# Side-chain swaps in a nanobody against a putative iron-only hydrogenase system regulator

Target, a bacterial putative iron-only hydrogenase system regulator (possibly one domain of it): MNESQIRLLGVLIKQRQNVATQVQELLTRYGCSIKTRLGMHEATDDRCAPHGLIILELTGASEDMLKLESELNALPGVDAKNITFDL

Starting nanobody, numbered sequentially along the chain: QVQLVESGGGLVQAGGSLRLSCTASGRTSLIQAVAWFRQAPGKEREFLATVLETFDRTYYMDSVKGRFTISRDKGKNTVYLQMDSLKPEDTAVYYCTAIGISPNGPRYWGQGTQVTVSS

Structure prediction before any mutation:
Amino acid sequence: MNESQIRLLGVLIKQRQNVATQVQELLTRYGCSIKTRLGMHEATDDRCAPHGLIILELTGASEDMLKLESELNALPGVDAKNITFDL
Amino acid sequence: QVQLVESGGGLVQAGGSLRLSCTASGRTSLIQAVAWFRQAPGKEREFLATVLETFDRTYYMDSVKGRFTISRDKGKNTVYLQMDSLKPEDTAVYYCTAIGISPNGPRYWGQGTQVTVSS
């Protein structure tokens, strides 16, 4: 059960790779696995920011959380890192 | 562990076609995505295409879209890169890579296969 853990994904998105649409598609597909966004920077064309950063708190089935992480990392210019705390 | 072996490279004339294969062995059930990259002499490694386990969803670099097709045969643990309308600038070492499904999961790389396109 997820209740005994807090799971976060840090998602760094390089703007020059132009993958914002694909990232949003993945976040929508896995929307039931995302409990909160803890610090958001939209992964859109922002001429003042060379990278986008999204921080997610995950929930639900561990398999779905790991699929989201791996699918994000399969996009060019996206680096997703997992942090898990036991409670 | 996952091991990846590329094959199918070689010499081809411009306008020709090649099909590259990336065969995985070991704990292949952990693979969530496979991608192709290439590296020409003196250049940085360049992303080409990726295929996800989930619904065989694919993504392509714009410069190869329409000429290259990535596909998967799960029964053979093999991912293919079909390359059509080849140009001399496609000359490079082609690498396959895989991402495993685990927290901060590792990325695995093959040894590469040489593709040379002559005019």

All structures and binding effects described here were computed, not measured.

## The CDR2 and CDR3 loops

The first variant was L52G+I101A. In the starting nanobody, which served as the reference, Leu52 rested against the target's Glu71, and Ile101 against its Leu66 and Lys67. The modelled interface deteriorated sharply, and the nanobody found no reliable placement. Trimming both side chains may have removed too much nonpolar surface.

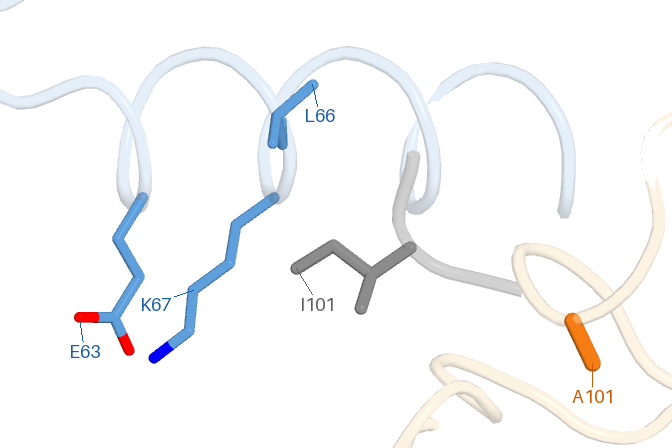
I101A overlaid on the reference pose near Glu63, Leu66 and Lys67, with the old side chain gray, the new one orange and target residues blue. Each close-up shows one of several predicted models, with close polar atoms joined by dashes; the text follows the consensus of the predictions, so the two can differ.

In T50H+P103R, the outgoing Thr50 only grazed the target's Ala74, while Pro103 lay on its Leu66 and Asn82. This variant came out far behind in the prediction, with no dependable pose. Histidine may have been too bulky, or a flexible, charged arginine may have suited Leu66 less than a compact proline ring.

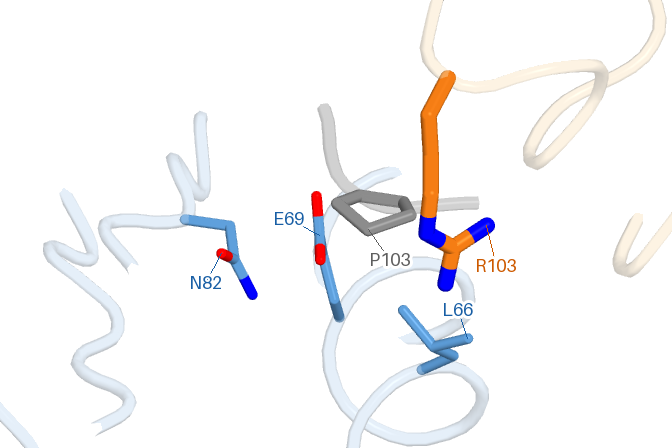
P103R overlaid on the reference pose near Leu66, Glu69 and Asn82.

S102T+N104W changed the middle of CDR3. Ser102 brushed the target's Leu66 and Glu69. Asn104 hydrogen-bonded through its backbone to Glu69, and both leaned on Asn82 and bonded to that residue's backbone. The modelled interface deteriorated badly and its geometry became uncertain. Tryptophan plausibly could not fit where the small polar amide had been.

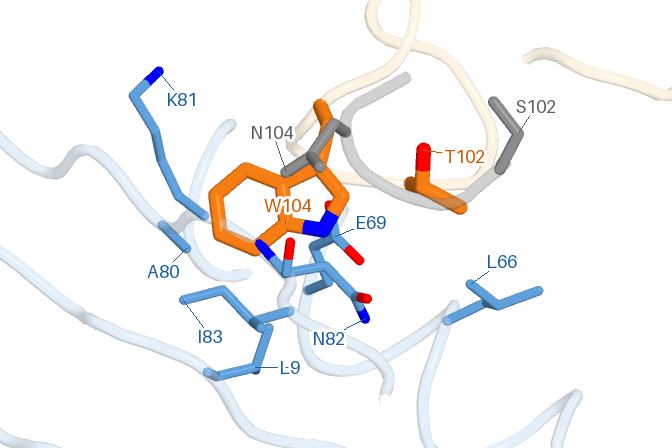
N104W and S102T overlaid on the reference pose near Leu66, Glu69, Lys81 and Asn82.

T50W+I101F put aromatic rings in place of Thr50, at the edge of the target's Ala74, and Ile101, on its Leu66 and Lys67. The prediction left this pair far behind, without a settled binding mode. Either ring could have crowded the interface.

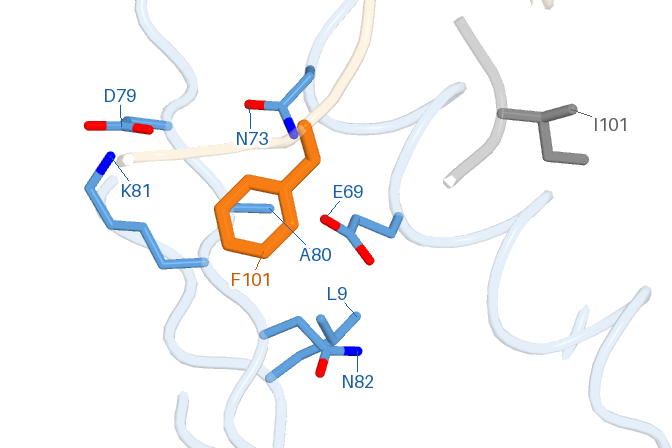
I101F overlaid on the reference pose near Glu69, Asn73, Lys81 and Asn82.

Next came T54P+Y59R. Thr54 had a hydrogen bond to the target's Glu71, and Tyr59 lay against its Gln22 and Leu75. A large deterioration of the modelled interface followed, and no trustworthy pose emerged. Proline lacks both a hydroxyl and a backbone NH, and arginine lacks tyrosine's ring, so either swap could have been costly.

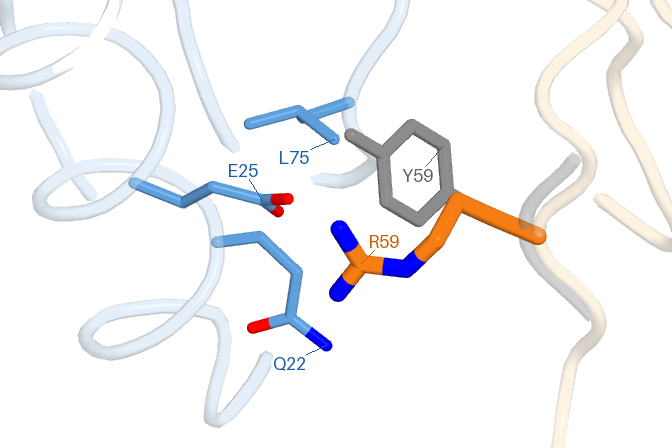
Y59R overlaid on the reference pose near Gln22, Glu25 and Leu75.

## Around the target's Gln22, Glu25 and Leu26

R57L+G105A removed an arginine that formed a salt bridge with the target's Glu25 but also pressed against its like-charged Arg29. Gly105 had only a faint contact with the target's Glu69. The modelled interface improved greatly, and this variant became the reference.

Leu57 rested on Glu25, and Ala105 just reached the target's Ser70. The binder's Leu52 moved from Glu71 to the target's Leu26, a better nonpolar match. Its Glu53 gained a backbone hydrogen bond to Glu71, and its Gln32 met Lys67, while Tyr59 left Leu75 and Ile99 left Asn73. Relieving the repulsion from Arg29 may have outweighed the lost salt bridge, although alanine could also have helped by stiffening CDR3.

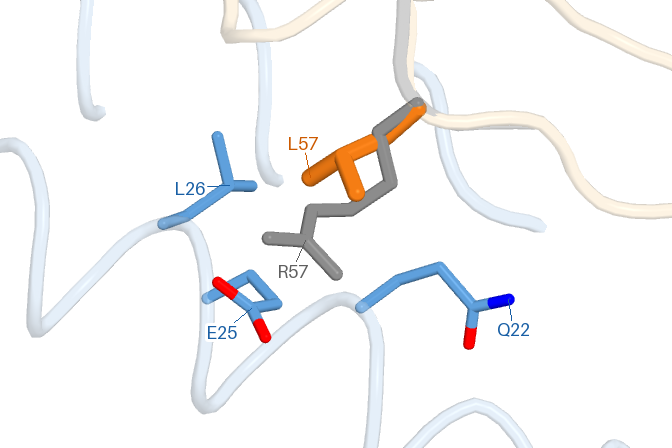
R57L near Gln22, Glu25 and Leu26, with the previous binder overlaid on the variant's pose.

L52R+I101L replaced the leucine now on the target's Leu26 and the isoleucine spanning its Glu63, Leu66 and Lys67. It finished far behind the new reference in the prediction and could not be placed reliably. A charge beside Leu26 seemed the likelier problem, though the change of branching at 101 was not tested alone.

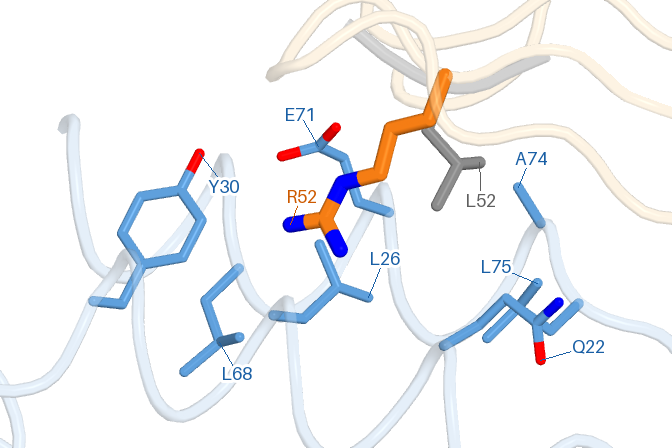
L52R overlaid on the reference pose near Leu26, Tyr30, Glu71 and Leu75.

Y59R+S102D followed. In this reference, Tyr59 hydrogen-bonded to the backbone of the target's Gln17 and nestled among Gln17, Val19, Gln22 and Pro76. Ser102 skimmed the target's Leu66 and Ser70. The modelled interface deteriorated severely, leaving the pose unresolved. Arginine probably filled the tyrosine's site poorly, and aspartate added negative charge near an already acidic helix.

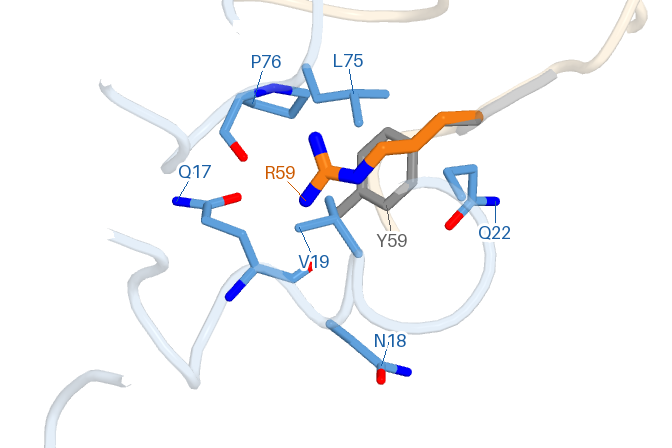
Y59R overlaid on the reference pose near Gln17, Val19, Gln22 and Pro76.

T54V+Y59R paired the same tyrosine swap with a change at Thr54, which now touched the target's Leu26 and Arg29 and hydrogen-bonded to Glu71 through both backbone and side chain. The variant fell far behind in the prediction, with no credible docking. Valine keeps threonine's shape without its hydroxyl, but Y59R, shared by three heavy losses, could have been enough by itself.

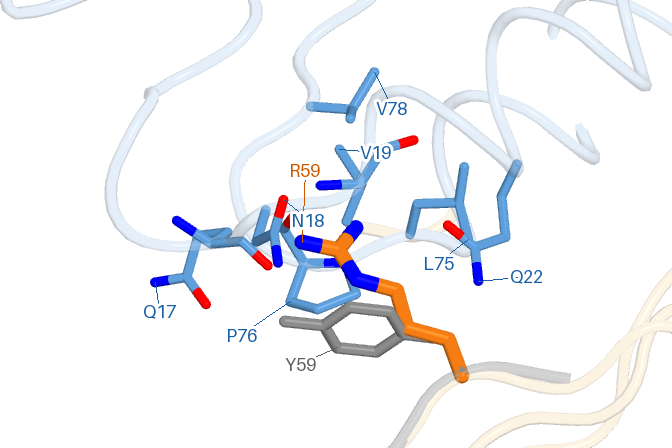
Y59R overlaid on the reference pose near Gln17, Asn18, Val19, Gln22 and Pro76.

In L52Y+E53A, the binder gave up the leucine on the target's Leu26 and a glutamate whose backbone bonded to Glu71. Here the modelled interface deteriorated steeply, and no stable arrangement was found. Alanine can make the same backbone bond, so suspicion fell more on the bulk of tyrosine.

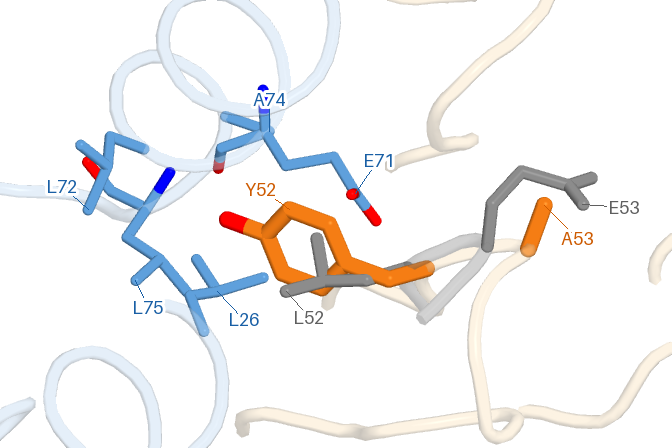
L52Y and E53A overlaid on the reference pose near Leu26, Glu71, Ala74 and Leu75.

## CDR3 along the helix from Leu66 to Ala74

P103M+A105Y replaced the proline on the target's Leu66 and the alanine that brushed its Ser70. It came out behind in the prediction. Tyr105 lay on the target's Glu69 and Ser70 and hydrogen-bonded to Glu69, but Met103 held no consistent contact. The binder's Thr54 gained a hydrogen bond to Tyr30, and its Gly100 lost a backbone bond to Ser70. The added contacts apparently did not make up for losing proline's rigidity and its seat on Leu66.

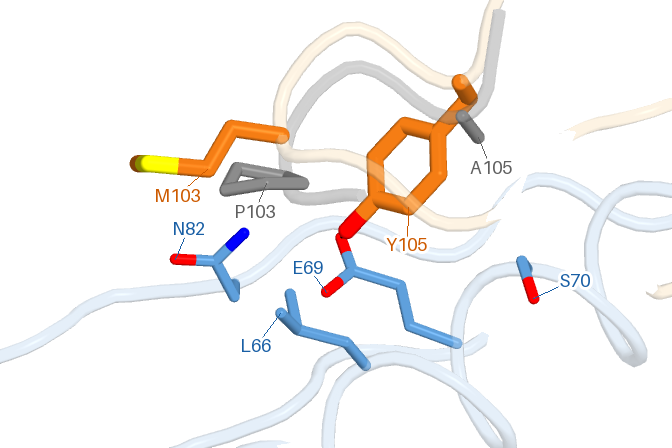
A105Y and P103M near Leu66, Glu69, Ser70 and Asn82.

I99W+R107Y introduced aromatics at the two ends of CDR3, where Ile99 sat on the target's Ala74 and Arg107 lightly touched its Asn73. The modelled interface deteriorated by a wide margin, and the nanobody's position became doubtful. With so small a target side chain beneath position 99, tryptophan may have collided with the helix itself.

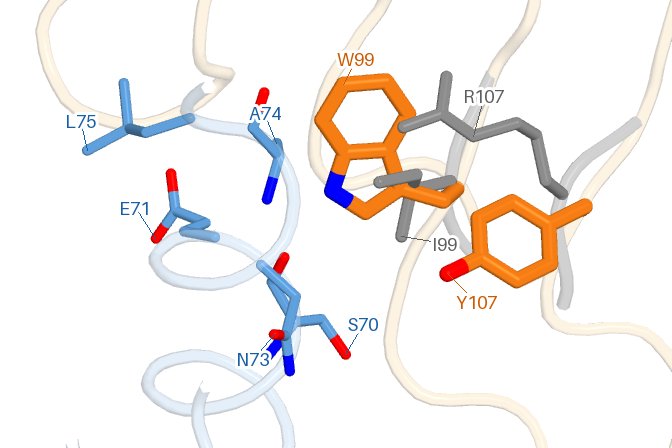
I99W and R107Y overlaid on the reference pose near Ser70, Asn73 and Ala74.

I101A+S102T combined two swaps previously tried with other partners on the starting design. Ile101 covered the target's Glu63, Leu66 and Lys67, and Ser102 grazed its Leu66 and Ser70. This variant came out ahead in the prediction, and both swaps were carried into the reference.

Ala101 still reached Leu66 and Lys67, though not Glu63, and Thr102 only skimmed Leu66. The binder's Gln32 gained contact with Glu71. Its Gly100 again lost the backbone bond to Ser70, which therefore seemed dispensable. The contacts did not clearly explain the gain, though a smaller residue at 101 may have let the loop settle. The earlier losses with these swaps probably reflected their partners, L52G and N104W, or the different reference.

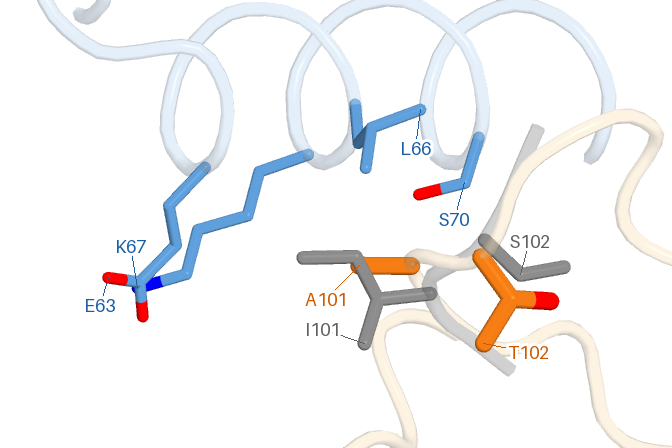
I101A and S102T near Glu63, Leu66, Lys67 and Ser70.

T50Q+R107W altered two peripheral residues, with Thr50 just reaching the target's Ala74 and Leu75, and Arg107 its Asn73 and Ala74. The prediction put it far behind and offered no firm pose. Such faint contacts explained little. Still, every replacement tried at either position was bulky for its site or aromatic, so room may have been limited.

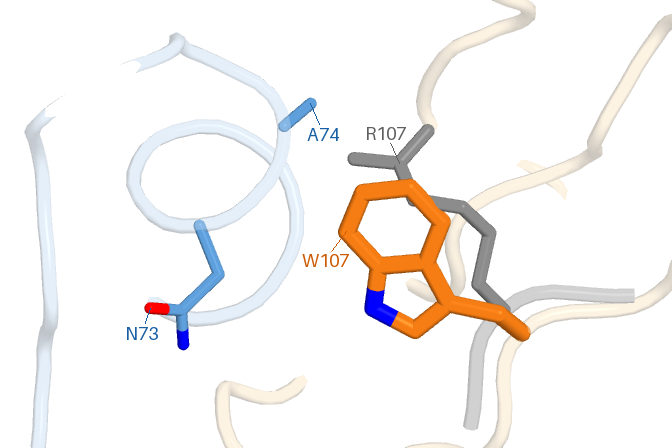
R107W overlaid on the reference pose near Asn73 and Ala74.

## CDR2 between the target's Leu26 and Glu71

L52M+T54N made two fairly conservative swaps. Leu52 rested on the target's Leu26, while Thr54 touched its Leu26 and Arg29 and bonded to Glu71. The modelled interface deteriorated heavily.

Met52 spread across the target's Leu26, Glu71, Ala74 and Leu75, and Asn54 hydrogen-bonded to its Tyr30 and Glu71. The binder's Asn104 also regained its original contacts with Glu69 and Asn82. However, the backbone bonds from binder residues 53 and 54 to Glu71, and from Thr58 to Gln22, disappeared, as did the Gln32 contact with Glu71. The longer side chains may have displaced CDR2, trading a close backbone fit for less useful contacts.

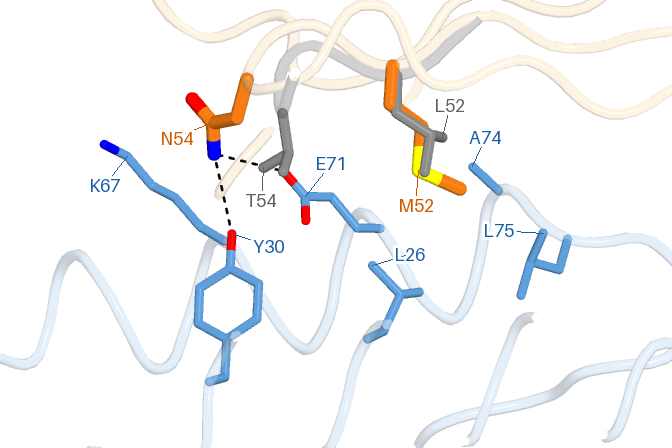
T54N and L52M near Leu26, Tyr30, Glu71 and Leu75, with the reference binder overlaid on the variant's pose.

T54P+L57R removed the threonine bonded to the target's Glu71 and restored arginine in place of the leucine on its Glu25. In the prediction it trailed far behind, with no convincing placement. Proline could not keep the threonine's hydrogen bonds, and arginine presumably brought back the repulsion from the target's Arg29.

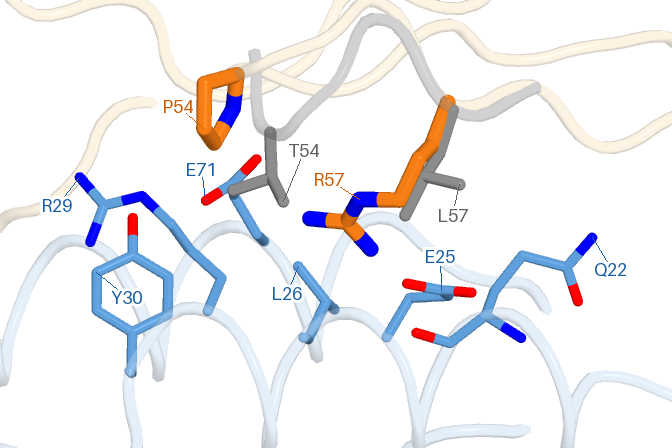
L57R and T54P overlaid on the reference pose near Glu25, Leu26, Arg29 and Glu71.

L52R+A101K placed positive charges where Leu52 met the target's Leu26 and Ala101 met its Leu66 and Lys67. The modelled interface deteriorated drastically, and the pose was left undefined. Arginine again faced a nonpolar partner, and lysine may have been repelled by Lys67.

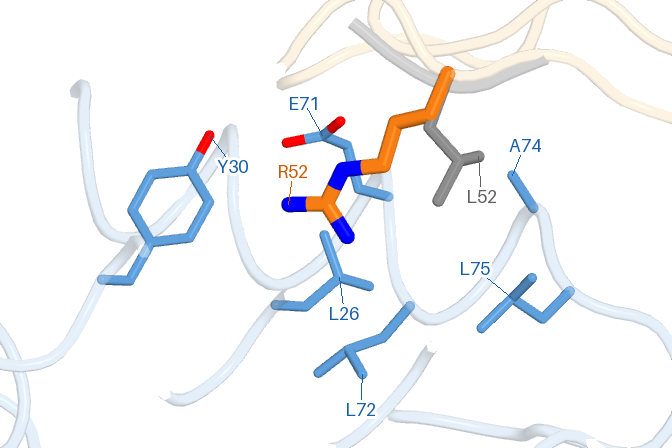
L52R overlaid on the reference pose near Leu26, Tyr30, Glu71 and Leu75.

## What the target wants from a binder

The best design carried R57L+I101A+S102T+G105A. It came out far ahead of the start in the prediction, with a moderately confident modelled interface.

Its sequence: QVQLVESGGGLVQAGGSLRLSCTASGRTSLIQAVAWFRQAPGKEREFLATVLETFDLTYYMDSVKGRFTISRDKGKNTVYLQMDSLKPEDTAVYYCTAIGATPNAPRYWGQGTQVTVSS

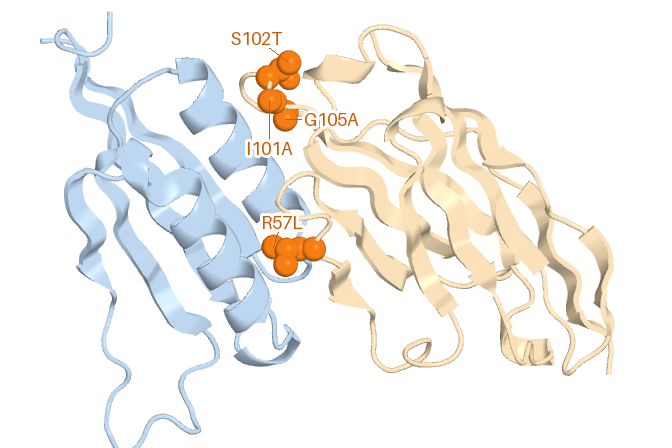
The whole final complex, with the target pale blue, the binder pale orange and the side chains that differ from the start shown as orange spheres.

The predictions favored a closely fitted CDR2. It had leucine at 52 against the target's Leu26, threonine at 54 bonding to Glu71, and tyrosine at 59 among Gln17, Val19, Gln22 and Pro76. Uncharged leucine was preferred to arginine at 57, beside the target's Glu25 and Arg29. Backbone hydrogen bonds to Glu71 and Gln22 accompanied this fit. The binder's Gln32 (on Lys67, Ser70 and Glu71), Phe47 (on Pro76) and Phe55 (on Arg29) also contributed contacts but were never varied.

In CDR3, the predictions favored compact nonpolar side chains: Ile99 on the target's Ser70 and Ala74, Ala101 on its Leu66 and Lys67, and Pro103 on Leu66. The binder's Thr102 and Ala105 sat at the margin.

The predictions went against variants with new positive charges at binder positions 52, 57, 59, 101 or 103, new aromatic rings at 50, 52, 99, 101, 104, 105 or 107, or any replacement tried for Leu52 or Thr54. Because every swap came in a pair, these patterns did not establish the effect of any one alone. Overall, a snug fit without like-charge conflicts seemed to count for more than extra contacts.